Substitutions in a minibinder against UPF0102 protein COA86_12925

The target is UPF0102 protein COA86_12925 from Gammaproteobacteria.

Target sequence: MSLLDKRTNKKLVGDNVEDKAVAYLSSIGLKIVAQNYLCKMGEIDIIAREKDTLVFIEVRYRKDDRFGGSAISVNQSKQKRVVKAAAHYLQSHRLTNKIACRFDVMAIEGKIAFEHALASSQLNWIKGAFNASP

Starting binder sequence: EYVYVITARLTRRRDADGYPIYRFSKLSIELVPADEVDPDADDFQPVPPGPGAAVVEQTFTIPVDEGPDDLDQ

Co-folded model of the target and the binder:
Amino acid sequence: MSLLDKRTNKKLVGDNVEDKAVAYLSSIGLKIVAQNYLCKMGEIDIIAREKDTLVFIEVRYRKDDRFGGSAISVNQSKQKRVVKAAAHYLQSHRLTNKIACRFDVMAIEGKIAFEHALASSQLNWIKGAFNASP
Amino acid sequence: EYVYVITARLTRRRDADGYPIYRFSKLSIELVPADEVDPDADDFQPVPPGPGAAVVEQTFTIPVDEGPDDLDQ
Repeated sequence: MSLLDKRTNKKLVGDNVEDKAVAYLSSIGLKIVAQNYLCKMGEIDIIAREKDTLVFIEVRYRKDDRFGGSAISVNQSKQKRVVKAAAHYLQSHRLTNKIACRFDVMAIEGKIAFEHALASSQLNWIKGAFNASP
Repeated sequence: EYVYVITARLTRRRDADGYPIYRFSKLSIELVPADEVDPDADDFQPVPPGPGAAVVEQTFTIPVDEGPDDLDQ
């Protein structure tokens, strides 16, 4: 197996994981607003609406679930980039001062079966994860 | 080249389930030559922890070629 094959497979798995996260969120009633929002300041994996709250979601995937704690921890540099991208999104869509926001992490672990939805045991949806205050 | 320098007020509250929610408000927008940007203009800090509401003002830059639509008015 070449290094190129491993890199290509990683990208396909990552895209598949994110699509399954979107499917899960939709299945429980969230409205998907955008996926893979990019600007020069950062990237947001999923933007969704939960009732009156706009939710900015970082999807984390680990095939090896040995490091569960690090899966839910997003370093402060990444948090800054996501929040900057969120501010850019809000400004670009004229939503500043109009909607409450939340920053979540959706940590996904284990094997991904392309033909099956995520099992709830594989998913740890940490609401408000960026405010990581105890 | 130019950039937008944006100052936003970030207010944290907690929803009924105790999760932190944020509102971005009091945005001021200034078009500034890129070589005049204060390196400290990206003064981004986490909102302080705590049970009550917290308010911080934060400043960051956006490239003009990715500027919000309402900046083009």

All structures here are computer models, and the effects on binding are predicted from them rather than measured.

The first mutant makes the substitutions F24L and E66F in the starting binder, our initial template, and is predicted to be damaging. Binder F24, on strand 2, nestles among target V83, A87, L90, C101 and F103, while the binder's loop residue E66 rests against target K40. The mutant cannot be placed reliably on the target, so there are no new contacts to inspect. Leucine may fill that hydrophobic patch less well than a phenyl ring, though this pair alone cannot assign the blame.

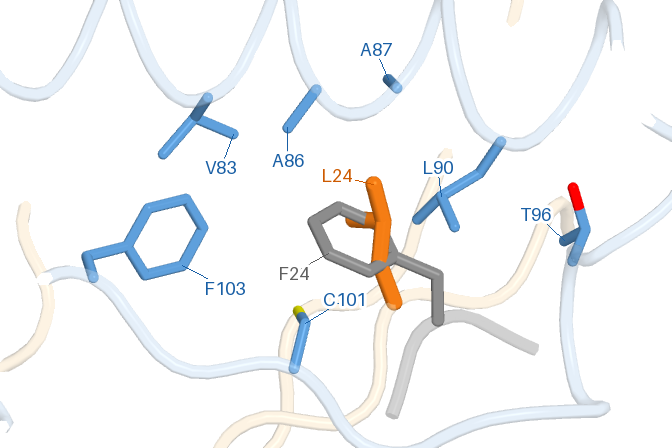
F24L is shown with the old side chain in gray, the new one in orange and target residues, including V83, A87, L90 and F103, in blue. Here and below, any dashes link polar atoms that lie close in one sampled model; the description keeps to bonds found in a majority of the models.

D70P is predicted to be tolerated. Neither aspartate nor proline keeps a lasting contact with the target from this loop position, which may be why losing a charge and restricting the backbone matter little. Elsewhere, binder L27 loses touch with target T96. Like any substitution that is merely tolerated, D70P is not carried forward.

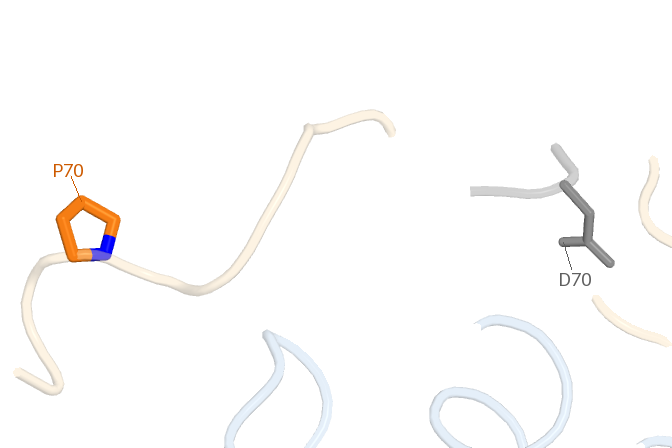
D70P is shown with the old binder overlaid on the new pose and no target residue near enough to draw.

For F60M, on strand 3, the prediction is that the change is tolerated. The phenylalanine only grazes target A87, whereas the more flexible methionine lies against target K84. The binder also shifts, bringing its Y4 onto target K40 and M41 and its I6 onto target K84. These added contacts bring no clear computed benefit.

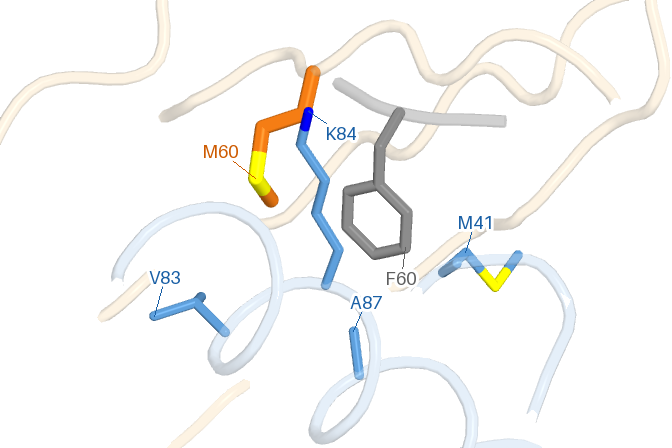
F60M is shown beside target M41, V83, K84 and A87.

Combining R23N with E66F is predicted to be tolerated. On strand 2, binder R23 leans on target N97, and the shorter asparagine instead hydrogen bonds to the backbone of target I99. Binder position 66 leaves target K40 without finding a regular partner. The pose moves, and binder Y22 parts from target N131, so gains and losses may roughly cancel.

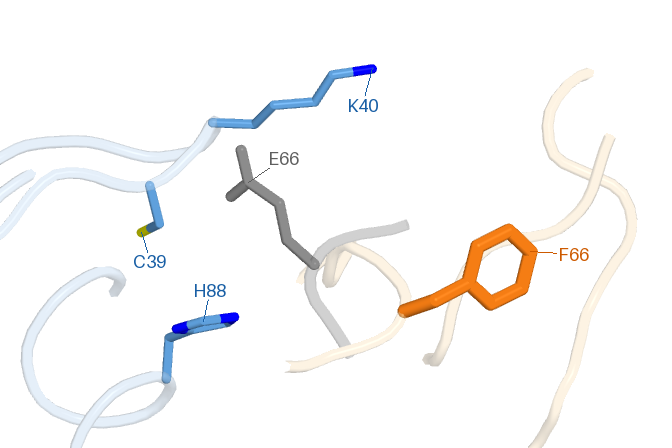
E66F is shown with target C39, K40 and H88.

The mutant carrying L27Y and P49L is predicted to be tolerated. Binder L27, on strand 2, touches target Q91 and T96, while the larger tyrosine lies along the target helix at A87, H88 and Q91. Binder loop position 49 has no settled contact in either form, and binder S25 comes away from target N97. The mutant appears to trade some contacts for others of similar worth.

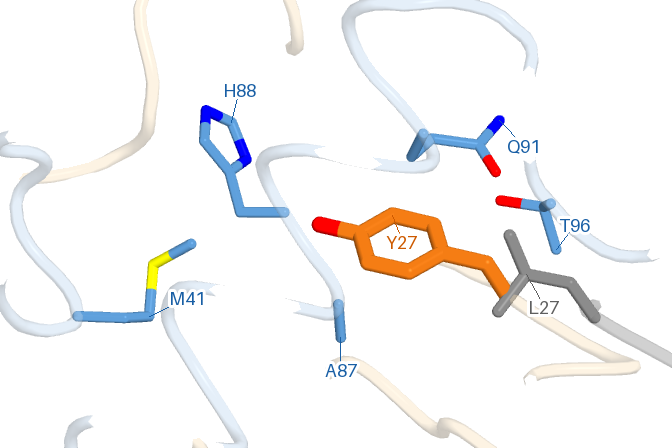
L27Y is shown among target M41, A87, H88, Q91 and T96.

E66F on its own is predicted to be tolerated. The glutamate's contact with target K40 gives way to a ring resting on target H88, and binder Y22 separates from target N131. Since E66F is neutral in this template, F24L becomes the likelier cause of the damage in the first mutant.

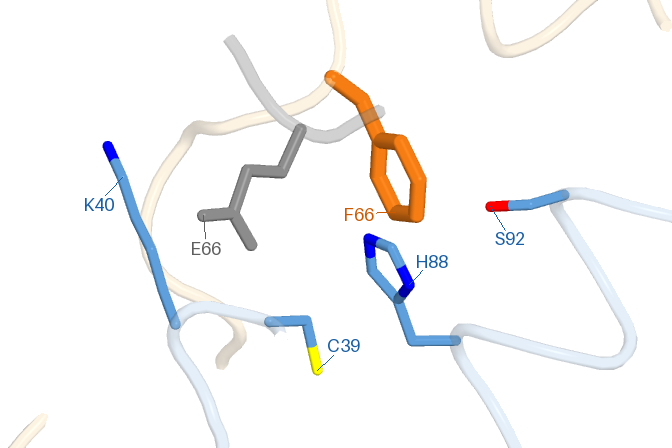
E66F is shown with target C39, K40, H88 and S92.

Together, Y19T and I62K are predicted to be tolerated. On binder strand 2, threonine keeps the tyrosine's contact with target K127 and adds target R102. On strand 3, lysine meets target M41 as isoleucine does, plausibly through the hydrocarbon part of its side chain. The binder resettles with its Y4 against target K40 and M41 and its I6 against target K84, as it does with F60M.

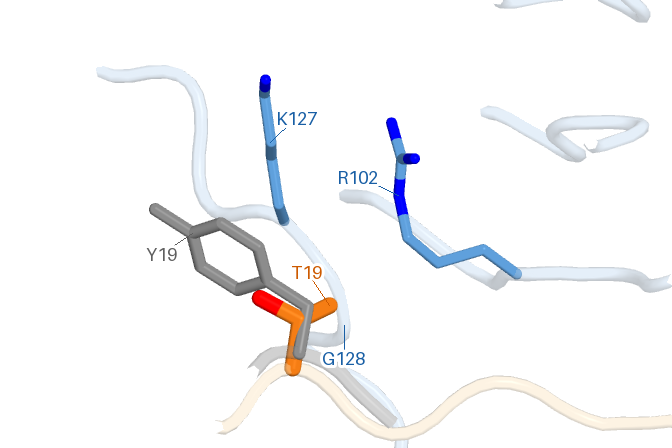
Y19T is shown next to target R102, K127 and G128.

Pairing Y19E with F24L is predicted to be severely damaging. In the template, binder Y19 lies against target K127 and binder F24 occupies the hydrophobic patch, but the mutant has no dependable bound arrangement. Both mutants containing F24L fare badly, which suggests that the ring matters. The larger drop here may reflect an added cost of glutamate at position 19, although threonine is accepted there alongside I62K.

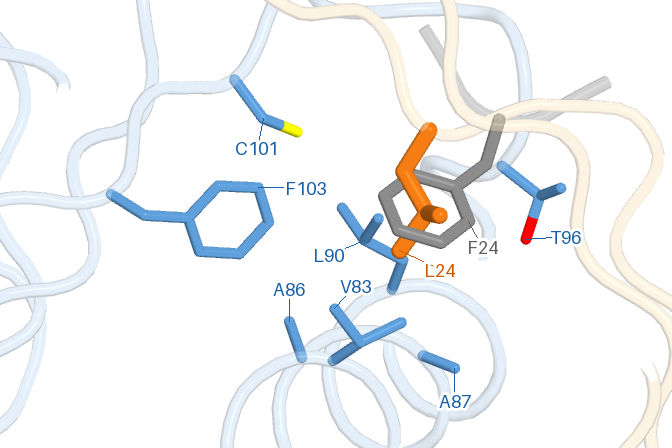
F24L is shown with nearby target residues, including V83, A87, L90, C101 and F103.

G67D is predicted to be advantageous, and this mutant becomes the template. Neither glycine nor aspartate holds on to the target from this loop position. The binder moves, and its Y22 loses contact with target N131, so the contacts do not explain the gain. One possibility is that replacing a flexible glycine narrows the range of shapes the loop adopts.

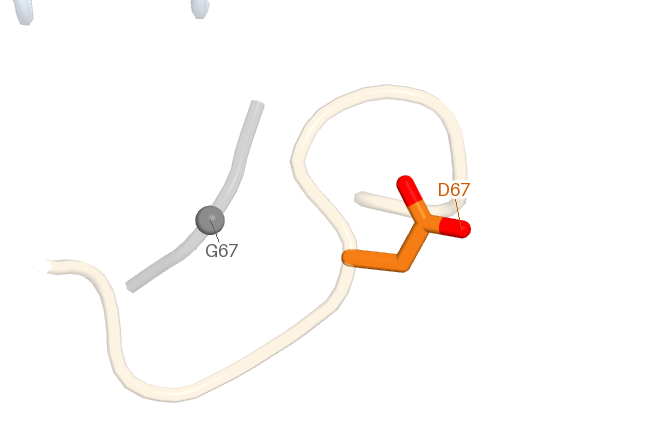
G67D is shown with the old binder superimposed on the new pose and no target residue within drawing distance.

In the new template, I62F is predicted to be damaging and is dropped. Binder I62 touches target M41 and A87, but phenylalanine retains only M41. Elsewhere, binder L10 reaches target A132, and binder Y22 regains target N131 and hydrogen bonds to the backbone of target A132. Those additions do not rescue the mutant, perhaps because a broad, rigid ring fits position 62 less easily than isoleucine or the flexible lysine tried earlier.

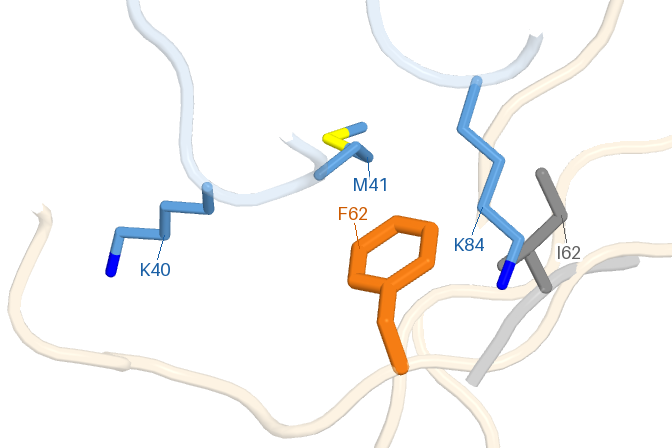
I62F is shown near target K40, M41 and K84, with the old binder overlaid on the new pose.

The prediction for R14S, on strand 1, is that it is damaging, so the template keeps R14. The arginine only brushes target N131 and S133, and serine makes no persistent contact. So faint a contact hardly explains the result. The arginine's charge or its support of the binder's own fold might be involved.

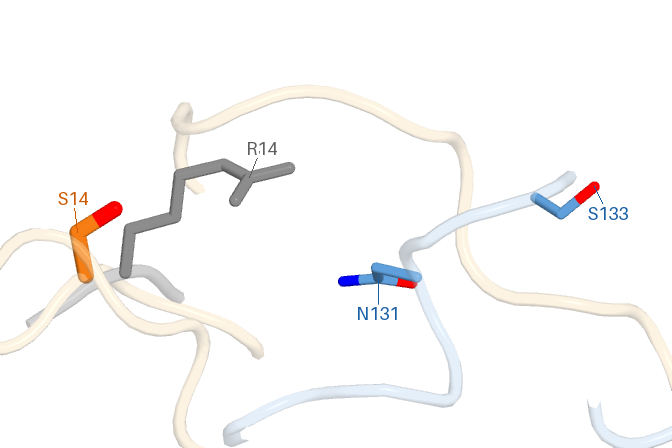
R14S is shown beside target N131 and S133.

S25E combined with E66F is predicted to be strongly advantageous, and both join G67D in the template. On strand 2, binder E25 rests on target N97 just as serine does. Binder E66 has no regular partner in the G67D background, whereas F66 settles against Q91 and S92 on the target helix. Binder P39 also gains target K40 and M41, and binder F44 gains target K84.

The ring may help seat its loop on the helix, and the glutamate may suit the positive charge of nearby target K98. Neither can take sole credit. E66F is neutral in the starting binder, but neither substitution is tested alone in the presence of G67D.

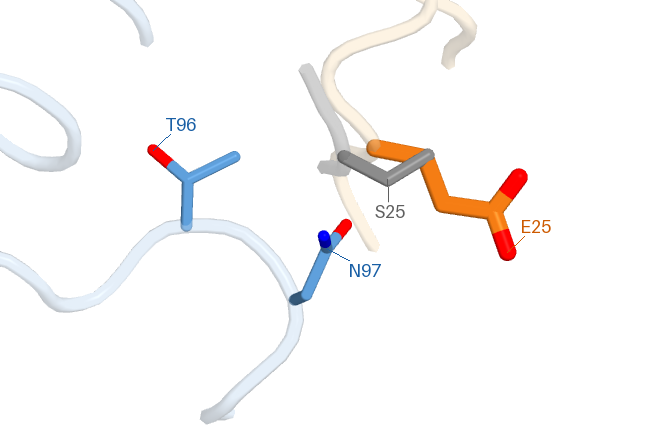
S25E is shown next to target T96 and N97.

P63A, on strand 3, is predicted to be tolerated, leaving the template unchanged. Proline sits against target M41, while alanine only skims target M41 and H88. Apparently neither that contact nor the proline's backbone rigidity is essential here.

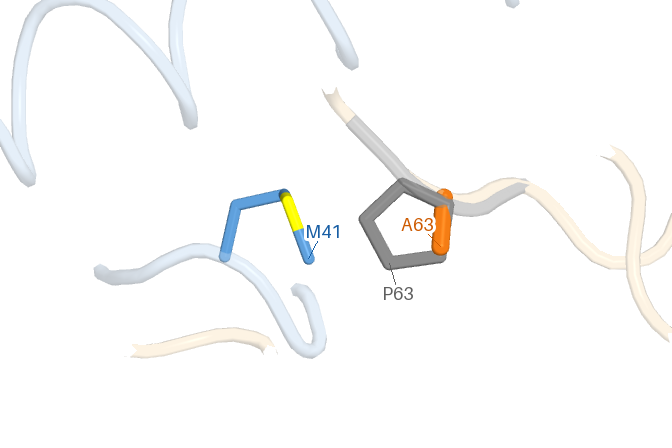
P63A is shown with target M41.

Making K26A and I62F together is predicted to be highly damaging. Binder K26, on strand 2, lightly touches target Q91, T96 and N97, and alanine no longer reaches N97. Binder I62 now fits among target M41, K84, A87 and H88, and phenylalanine keeps all of these except M41. Binder P39 also loses target M41, while target K84 loses both its salt bridge to binder D43 and its contact with binder F44. Given the earlier I62F result, the ring probably disturbs this region, but K26A may contribute too.

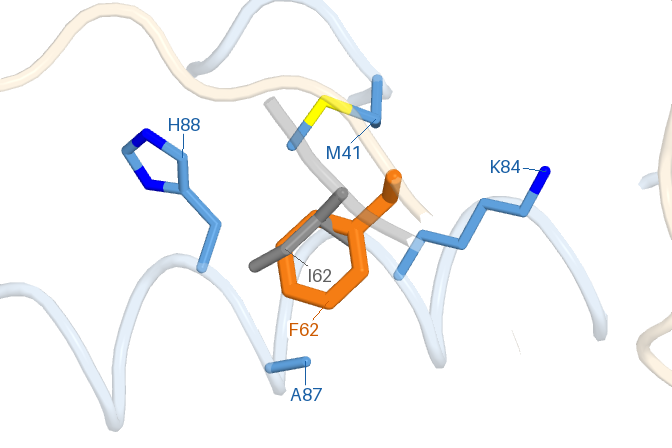
I62F is shown among target M41, K84, A87 and H88.

Near the binder's C terminus, D72Q is predicted to be tolerated. Aspartate and glutamine both make only glancing contact with target R94. Any attraction between the acid and that arginine therefore seems to add little, and the template stays as it is.

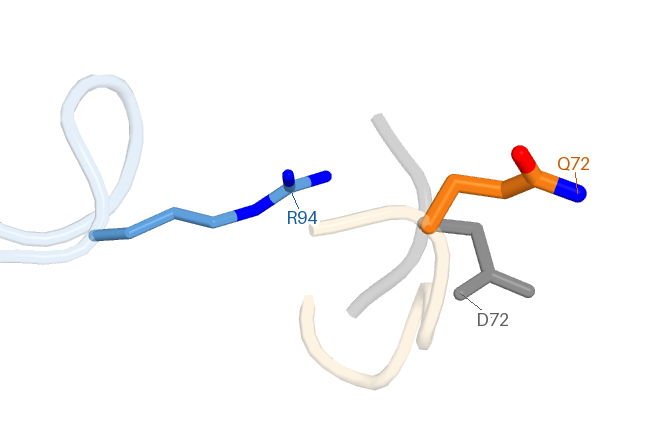
D72Q is shown near target R94.

The L10F and D70E mutant is predicted to be very damaging. In the template, binder L10 on strand 1 just reaches target V83 and A132, and binder D70 just reaches target R94. No trustworthy complex emerges for the mutant, so the cause is uncertain. Because position 70 accepts proline in the starting binder, crowding by the larger ring at position 10 is a reasonable guess, though that substitution is never tested alone.

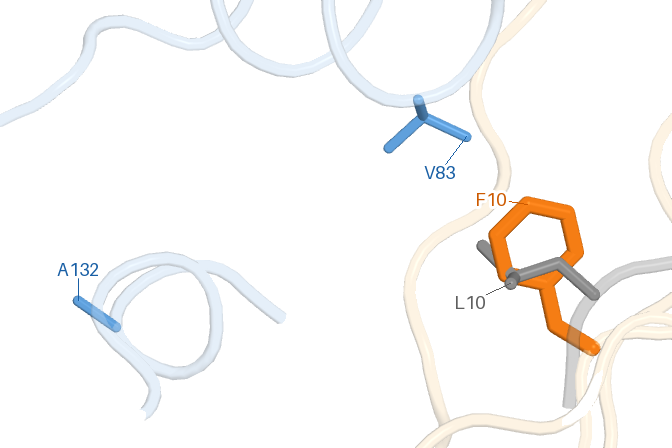
L10F is shown with target V83 and A132.

With R12S and F66Y, the change is predicted to be severely damaging. Binder R12, on strand 1, hydrogen bonds to target N131, and the short serine loses that link. Binder Y66 hydrogen bonds to target S92 in place of the phenylalanine's packing against target Q91 and S92. Binder D42 leaves target K80 for a salt bridge with target K84, and binder P46 meets target Q79. Meanwhile binder P39 loses target K40, and the backbone hydrogen bond between binder A41 and target K84 disappears. The new contacts seem not to repay those lost, and either substitution could be responsible.

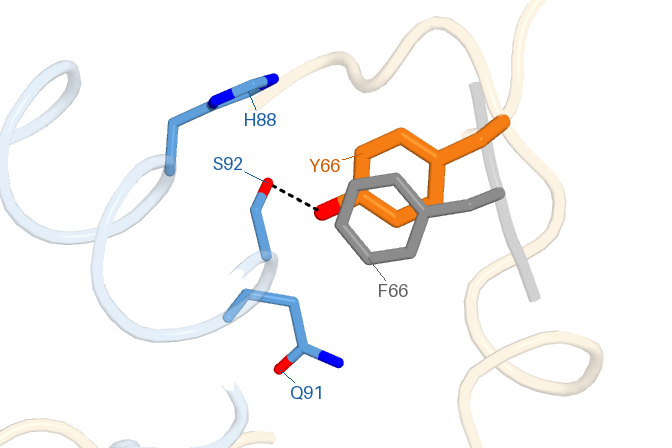
F66Y is shown beside target H88, Q91 and S92.

The best design overall carries S25E, E66F and G67D. It is predicted to bind far better than the starting binder, and its interface is modelled with confidence.

Final binder sequence: EYVYVITARLTRRRDADGYPIYRFEKLSIELVPADEVDPDADDFQPVPPGPGAAVVEQTFTIPVDFDPDDLDQ

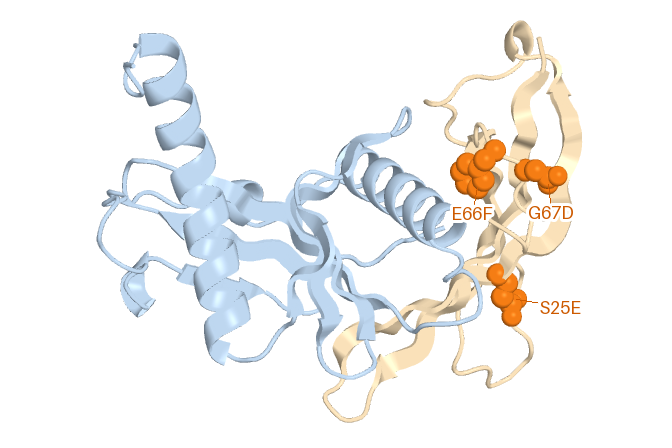
The final complex is shown with the target in pale blue, the binder in pale orange and the side chains changed by S25E, E66F and G67D as orange spheres.

For this target, the predictions favor a binder whose strand 2 makes backbone hydrogen bonds from Y22 to target C101 and from F24 to target N97. Phenylalanine at binder position 24 appears to anchor the patch formed by target V83, A87, L90, C101 and F103. Beside it, binder Y22 supplies both an aromatic surface and hydrogen bonds to the backbone of target F130 and A132, and the long side chain of binder R12 reaches target N131.

Along the target helix, the favored design puts a branched aliphatic residue at binder position 62, between target M41 and the K84 to H88 stretch, and acidic binder residues D42 and D43 opposite target K80 and K84. It also places binder F66 against target Q91 and S92. That ring is best kept together with binder E25 and D67, since a predicted gain involving it appears only in that combination.

The predictions argue against leucine at binder position 24, phenylalanine at 62 and serine at 14, and against the pairs L10F with D70E and R12S with F66Y. Binder positions 63 and 72 look more forgiving. Sparse contact is not enough to mark a position as free to change, however, since substitutions at binder positions 14 and 67 alter predicted binding while hardly meeting the target.